Biochemist: The starting design is a 65-residue minibinder: QEFTPLERRINAIAEDYAPHAERIARARGITSEEFIARLVRRQFPGYQGELLSVRFRGRLIRFRI

Its target is a MoaD/ThiS family protein from a Euryarchaeota archaeon: MRLRRRRRSHRPSRPWTHTSQGGPMVRIVVASPIAVATRGEREFEVDFQGTLRDLFDVVTTKYGSQFQQRILEADGALRRFVNVYVNGEDARFLAGLDTPIARDATVDLLPAISGG

Modelled complex:
Amino acid sequence: MRLRRRRRSHRPSRPWTHTSQGGPMVRIVVASPIAVATRGEREFEVDFQGTLRDLFDVVTTKYGSQFQQRILEADGALRRFVNVYVNGEDARFLAGLDTPIARDATVDLLPAISGG
Amino acid sequence: QEFTPLERRINAIAEDYAPHAERIARARGITSEEFIARLVRRQFPGYQGELLSVRFRGRLIRFRI
Repeated sequence: MRLRRRRRSHRPSRPWTHTSQGGPMVRIVVASPIAVATRGEREFEVDFQGTLRDLFDVVTTKYGSQFQQRILEADGALRRFVNVYVNGEDARFLAGLDTPIARDATVDLLPAISGG
Repeated sequence: QEFTPLERRINAIAEDYAPHAERIARARGITSEEFIARLVRRQFPGYQGELLSVRFRGRLIRFRI
């Protein structure tokens, strides 16, 4: 059984060496009202696979609770004023926050358009 | 190209949503222009039927909302 002494053969991730290089990443694209909660970044990537809920936990850890507060209600439900699309499909018509997110997915976060 | 005050407001919305529109429209089986038109109709319900010039993905397009 081969071991590694270097962080080579079984490094599932390399904190410094994967500055957005290498394999597929989940891409998050946010409209400008949401970008106030992501330090002004309109588009960013995370090395992730899991549910949409888990993705939002990762993003919240990265940017702080203001992100979670802008997209989720206190009870953890997606705010009515936010639309989420996974590869262009509205998450509410998928499994909502339990929607599985593939490693190369694009997730769009937009304010819902009120007025009706 | 000169834009009316309404067109300026709508262009700002369209530009904000443009990075998203192709993915969402494709998944829904509509054009990106139709997706933007639907967004604008919801945002500006009193302006249905207006013909607008909108900047979308660096292109000038006209469509009726």

How does the binder sit?

Structural biologist: All structures and binding outcomes here are computed, not measured. Along the binder's first helix, Asp16 hydrogen-bonds to target Ser32, while Tyr17, His20, Arg23 and Ile24 lie across the target strands carrying Val29, Tyr85, Asp108 and Leu110. From the second helix, Leu39 and Gln43 meet target Ile113, in a loop near the C-terminus.

Biochemist: Binder Arg23 forms a salt bridge with target Asp108 and touches Val29, but sits near the target's positive Arg27. Is Arg23→Asn favourable?

Structural biologist: No, it is predicted to be unfavourable, and no reliable pose emerges. Losing the salt bridge probably costs more than easing the repulsion gains.

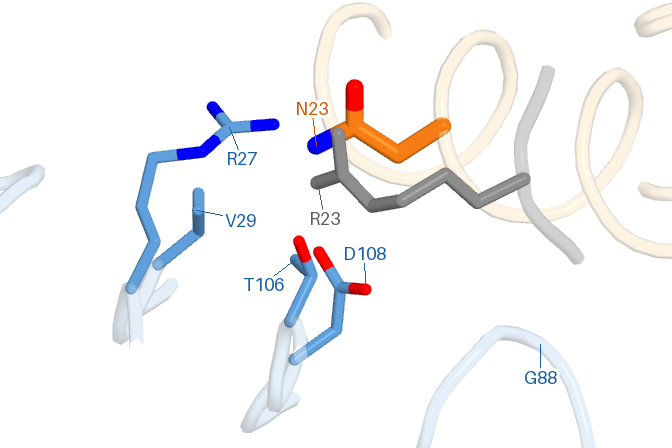
Arg23→Asn, with the old side chain gray, the new one orange, and target residues including Arg27, Val29 and Asp108 blue. Here and below, any dashes link polar atoms that lie close in one sampled model; some don't hold up in repeat predictions, and the text doesn't count them.

Biochemist: Does Asp16→Leu/Arg23→Met/Ala27→Tyr impair binding? The first two residues pair with target Ser32 and Asp108, while Ala27, further along the helix, has no steady partner.

Structural biologist: Yes, predicted binding is impaired, and the placement is uncertain. Removing two polar interactions may be responsible, though the mutations cannot be judged separately.

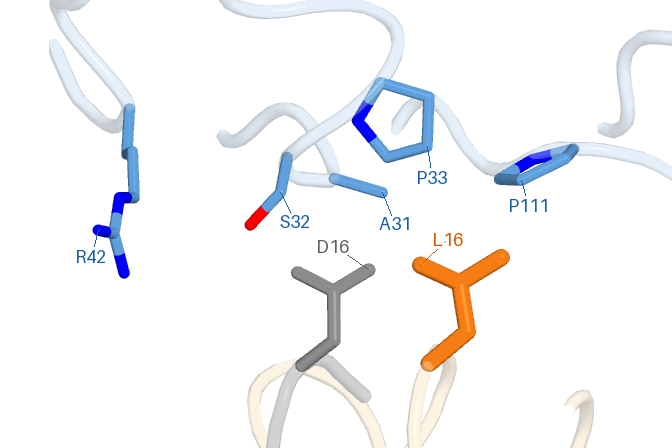
Asp16→Leu beside target Ser32, Pro33 and Pro111.

Biochemist: What is expected of Arg23→Leu alone, which puts a hydrocarbon beside target Val29 and Asp108?

Structural biologist: Binding is likely impaired relative to the start, again without a dependable pose. Neither the polar nor the greasy neutral substitute replaces arginine, suggesting that its charge matters. The starting design stays.

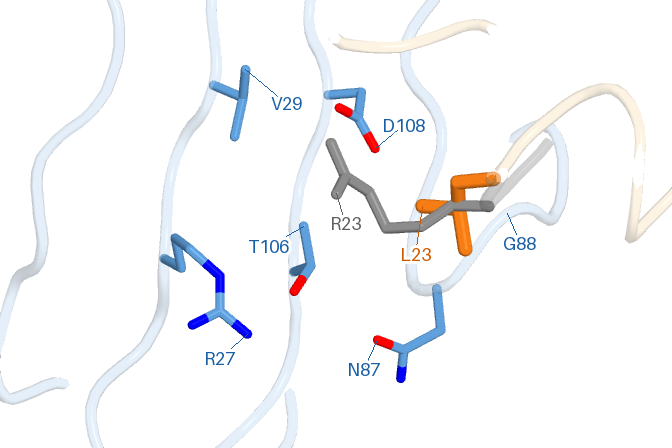
Arg23→Leu near target Arg27, Val29 and Asp108.

Biochemist: Binder Tyr17 rests on target Leu110 and hydrogen-bonds to the Pro111 backbone. Is Tyr17→Arg a favourable change?

Structural biologist: Yes, strongly favourable in the predictions, and it becomes the best design so far. Arginine lies against target Ala31, Leu110 and Pro111. Binder His20 gains a hydrogen bond to the target's Ala31 backbone, although binder Leu39 leaves target Ile113. A long, flexible side chain may follow this surface better than a rigid ring.

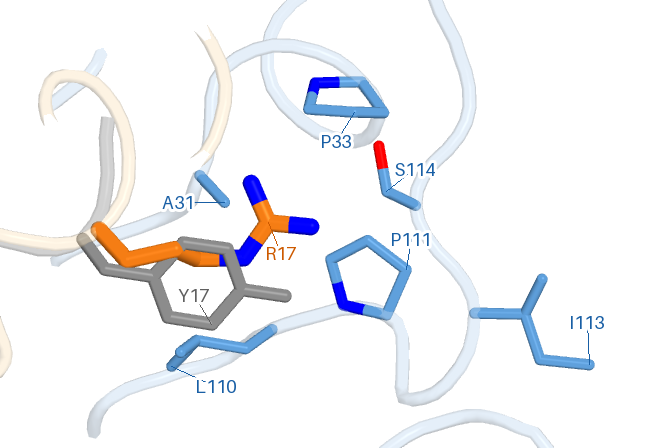
Tyr17→Arg among target Ala31, Leu110 and Pro111.

Biochemist: On that background, is binding impaired by Ile13→Asn? The isoleucine only grazes target Ser114.

Structural biologist: Not at all; predicted binding is enhanced, and the mutation is kept. Asparagine hydrogen-bonds to the backbone of target Ala112 and contacts Ser114. The binder shifts, bringing its Arg9 onto target Gly115 and its Ile10 onto target Ile113, while its Asp16 trades target Ser32 for Pro33. A small amide plausibly suits the loop's exposed backbone.

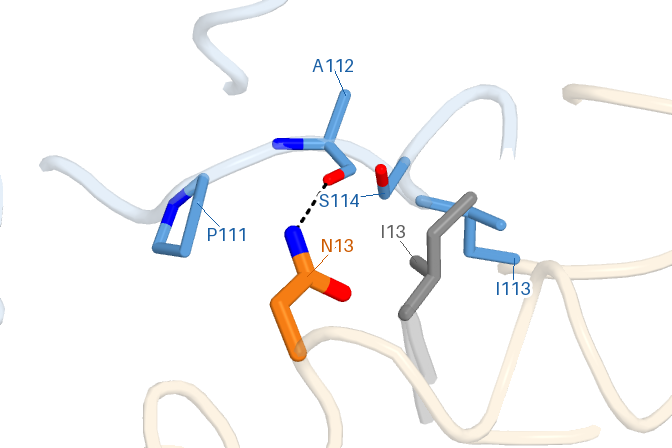
Ile13→Asn by target Ala112 and Ser114, with the old binder laid onto the new pose.

Biochemist: What is expected of Arg9→Gln/His20→Ile/Leu39→Val? At present the arginine touches target Gly115, the histidine Ala31 and Leu110, and the leucine Ile113 once more.

Structural biologist: Binding is likely improved, and all three carry forward. Binder Ile20 spreads over target Val29, Val30, Ala31, Asp108 and Leu110. Valine keeps the contact with target Ile113, and glutamine merely brushes the target's tail. A better fit to the largely hydrophobic strand patch could explain the gain, but His20→Ile is not isolated here.

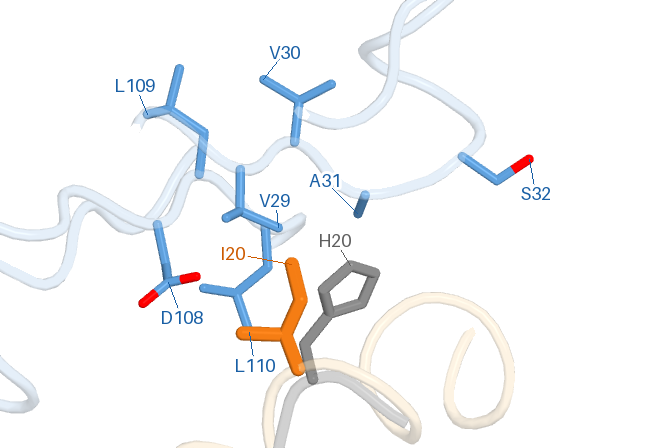
His20→Ile against target Val29, Val30, Ala31, Asp108 and Leu110.

Biochemist: Val40, in the binder's second helix, also leans on target Ile113. Would Val40→Ser be favourable?

Structural biologist: No, the prediction is highly unfavourable, with no trustworthy pose. A small, polar serine probably cannot supply the hydrophobic cover that target Ile113 needs.

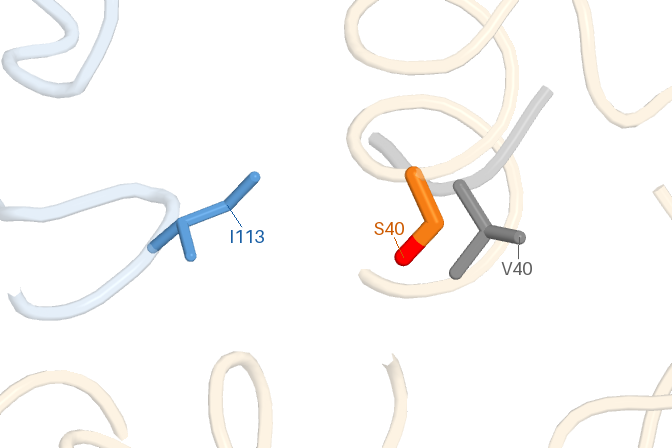
Val40→Ser next to target Ile113.

Biochemist: Does Asn13→His impair binding? That asparagine holds the backbone of target Ala112.

Structural biologist: Yes, modelled binding is severely impaired. Histidine touches target Pro111 instead. Binder Arg17 also loses a hydrogen bond to target Ala112, and binder Val39 and Val40 come off target Ile113. The ring seems unable to reproduce the amide's geometry against this loop.

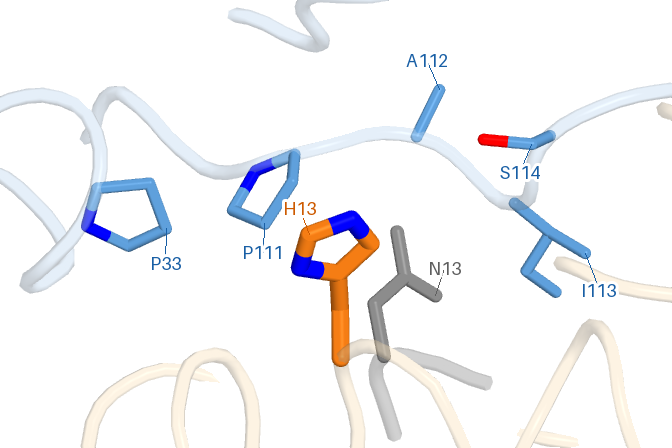
Asn13→His alongside target Pro111, Ala112 and Ile113.

Biochemist: How should Gln9→Leu/Ile20→Tyr/Val40→Leu compare with the best design so far? The old residues respectively skim the target's tail, cover its strand patch and touch its Ile113.

Structural biologist: Binding is expected to be much weaker. The leucines reach target Ser114 and Ile113. Tyrosine hydrogen-bonds to the target's Val30 backbone but gives up Asp108 and Leu110, and binder Arg17 loses its hydrogen bond to target Pro111. Tyrosine may be too bulky for the patch, though either leucine could share the blame.

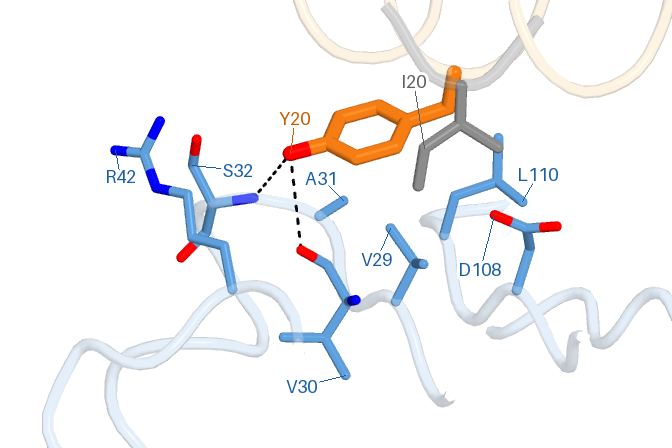
Ile20→Tyr with target Val29, Val30, Ala31 and Leu110.

Biochemist: Binder Ile24 nestles against target Tyr85, Gly88 and Asp108. Is Ile24→Phe favourable?

Structural biologist: No, it is computed to be very unfavourable. There is no reliable pose to inspect, but this spot may lack room for a ring, however hydrophobic.

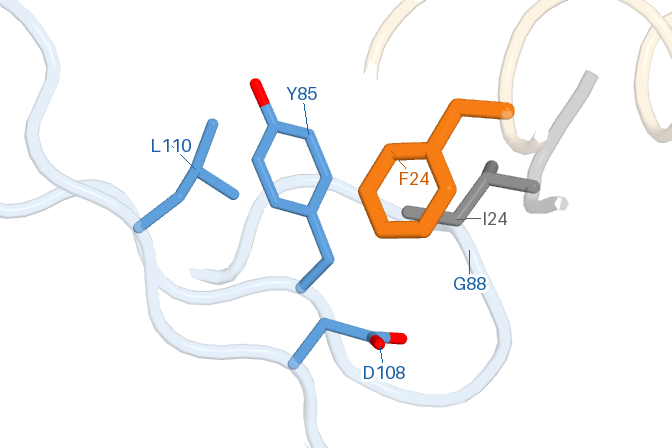
Ile24→Phe near target Tyr85, Gly88 and Asp108.

Biochemist: Binder Gln9 only skims the target from Ile113 to Gly116. Is binding impaired by the reversal Gln9→Arg?

Structural biologist: No, it is predicted to be preserved. Arginine touches target Gly115 again without clear benefit, so glutamine stays. This suggests that the earlier triple mutation owes its gain to position 20, position 39 or both.

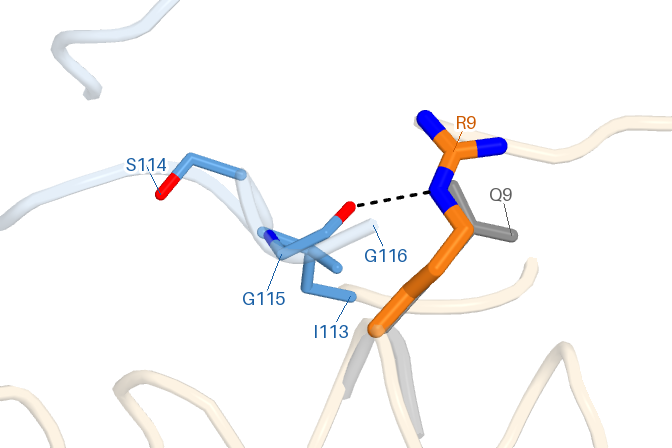
Gln9→Arg beside the target's tail, Ile113 to Gly116.

Biochemist: What is the outlook for Asn13→Ile/Ile20→His/Gln43→Phe? The asparagine bonds to target Ala112, the isoleucine covers the strand patch, and the glutamine both touches target Ile113 and hydrogen-bonds to its backbone.

Structural biologist: Binding is expected to fall sharply. The pose shifts, leaving binder Ile13 without a steady partner. Histidine hydrogen-bonds to target Asp108 but loses Ala31, while phenylalanine keeps only the packing against target Ile113. Giving up hydrogen bonds to the loop backbone is a plausible cause, although the three effects are entangled.

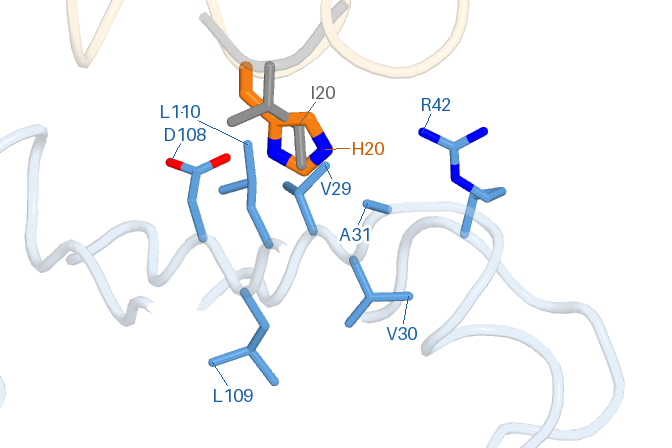
Ile20→His among target Val29, Ala31, Asp108 and Leu110.

Biochemist: Binder Ile10 and Phe44, the latter in a loop, contact target Ile113, while binder Asp16 meets target Pro33 and Pro111. Is Ile10→Tyr/Asp16→Phe/Phe44→Tyr favourable?

Structural biologist: No, it is predicted to be far worse, and the binder cannot be placed with confidence. Three larger side chains might crowd the interface, but none can be singled out.

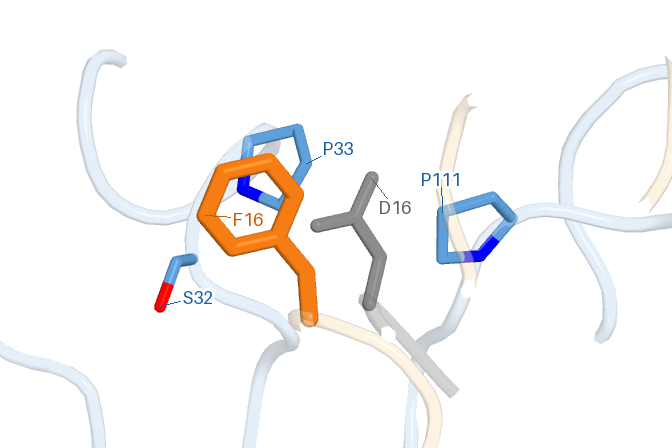
Asp16→Phe by target Ser32, Pro33 and Pro111.

Biochemist: Phe35, in the binder's second helix, lies against target Tyr85. Does Phe35→Glu impair binding?

Structural biologist: Yes, predicted binding is badly impaired, with no convincing pose. A carboxylate is probably a poor substitute for aromatic packing, and it might also unsettle the binder's own fold.

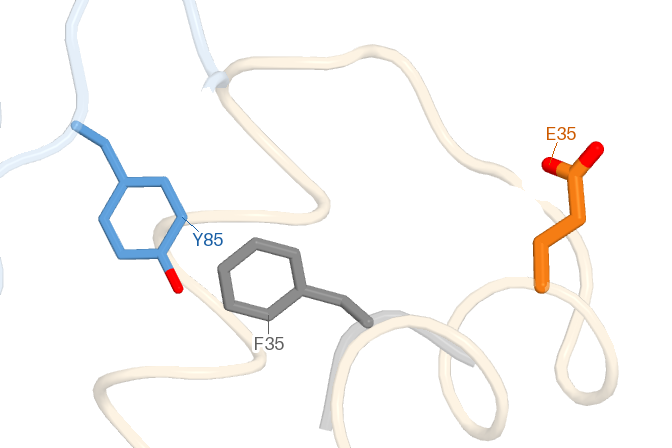
Phe35→Glu near target Tyr85, with the variant laid onto the earlier design's pose.

Biochemist: And what is expected of Phe35→Trp, at that same contact with target Tyr85?

Structural biologist: Binding is likely comparable to the best design so far, so phenylalanine remains. Tryptophan keeps the contact, suggesting that either ring serves. Elsewhere, gains and losses seem to cancel: binder Arg28 gains a hydrogen bond to the target's Asn87 backbone, for example, while binder Arg17 loses those to target Pro111 and Ala112.

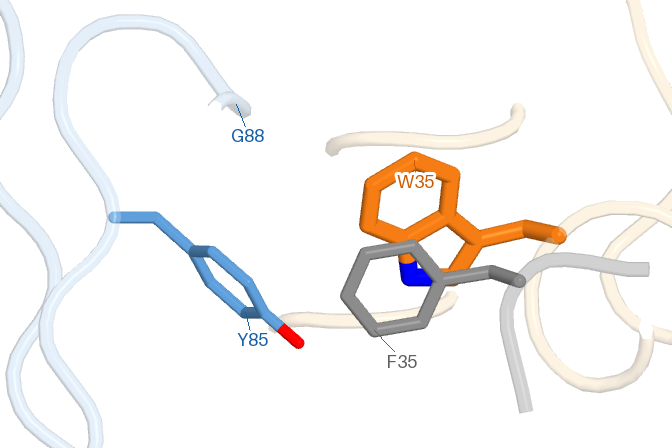
Phe35→Trp beside target Tyr85 and Gly88.

Biochemist: Arg28, in the binder's first helix, hydrogen-bonds to the target's Gly88 backbone and forms a salt bridge with its Glu89. Is Arg28→Tyr favourable?

Structural biologist: No, the prediction is strongly unfavourable. Tyrosine touches target Asn87 and Gly88 and hydrogen-bonds to both backbones, but that apparently cannot make up for the lost charge pair.

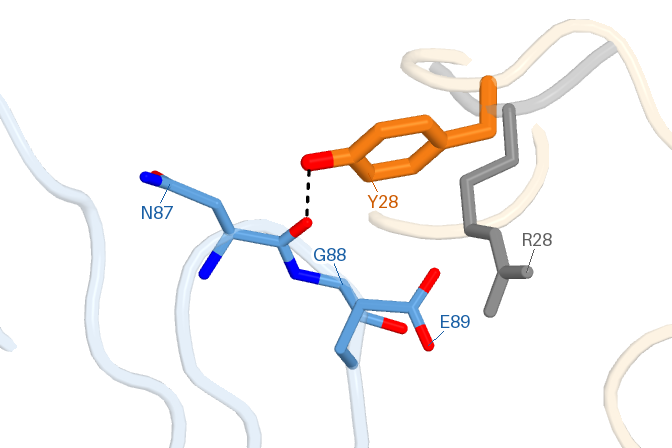
Arg28→Tyr with target Asn87, Gly88 and Glu89.

Biochemist: Which design comes out best overall?

Structural biologist: The one carrying Arg9→Gln/Ile13→Asn/Tyr17→Arg/His20→Ile/Leu39→Val. It is predicted to bind far better than the start, and its interface is modelled with confidence. Its sequence is: QEFTPLERQINANAEDRAPIAERIARARGITSEEFIARVVRRQFPGYQGELLSVRFRGRLIRFRI

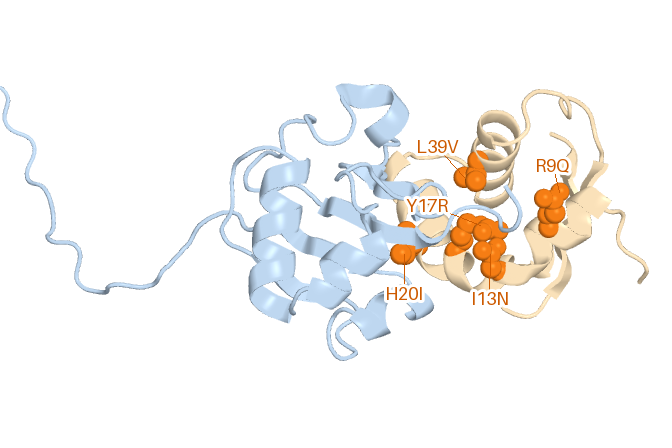
The whole final complex, with the target pale blue, the binder pale orange and side chains that differ from the start as orange spheres.

Biochemist: So what does this target want from a binder?

Structural biologist: The predictions favour holding the target's C-terminal stretch in two ways. Its backbone from Pro111 to Ile113 takes hydrogen bonds from a small amide at binder position 13, arginine at 17 and glutamine at 43. Its Ile113 side chain takes hydrophobic cover from binder Ile10, Val39, Val40 and Phe44.

Over the target's strands, they favour branched aliphatic residues at binder positions 20 and 24, with phenylalanine or tryptophan at 35 against target Tyr85. Binder Arg23 and Arg28 pair with target Asp108 and Glu89, while binder position 9 accepts either glutamine or arginine.

They argue against neutral replacements for those two salt-bridging arginines, polar residues at binder positions 35 and 40, and rings at 13 and 24. Rings at 20 also look doubtful, although that evidence comes only from combined mutations.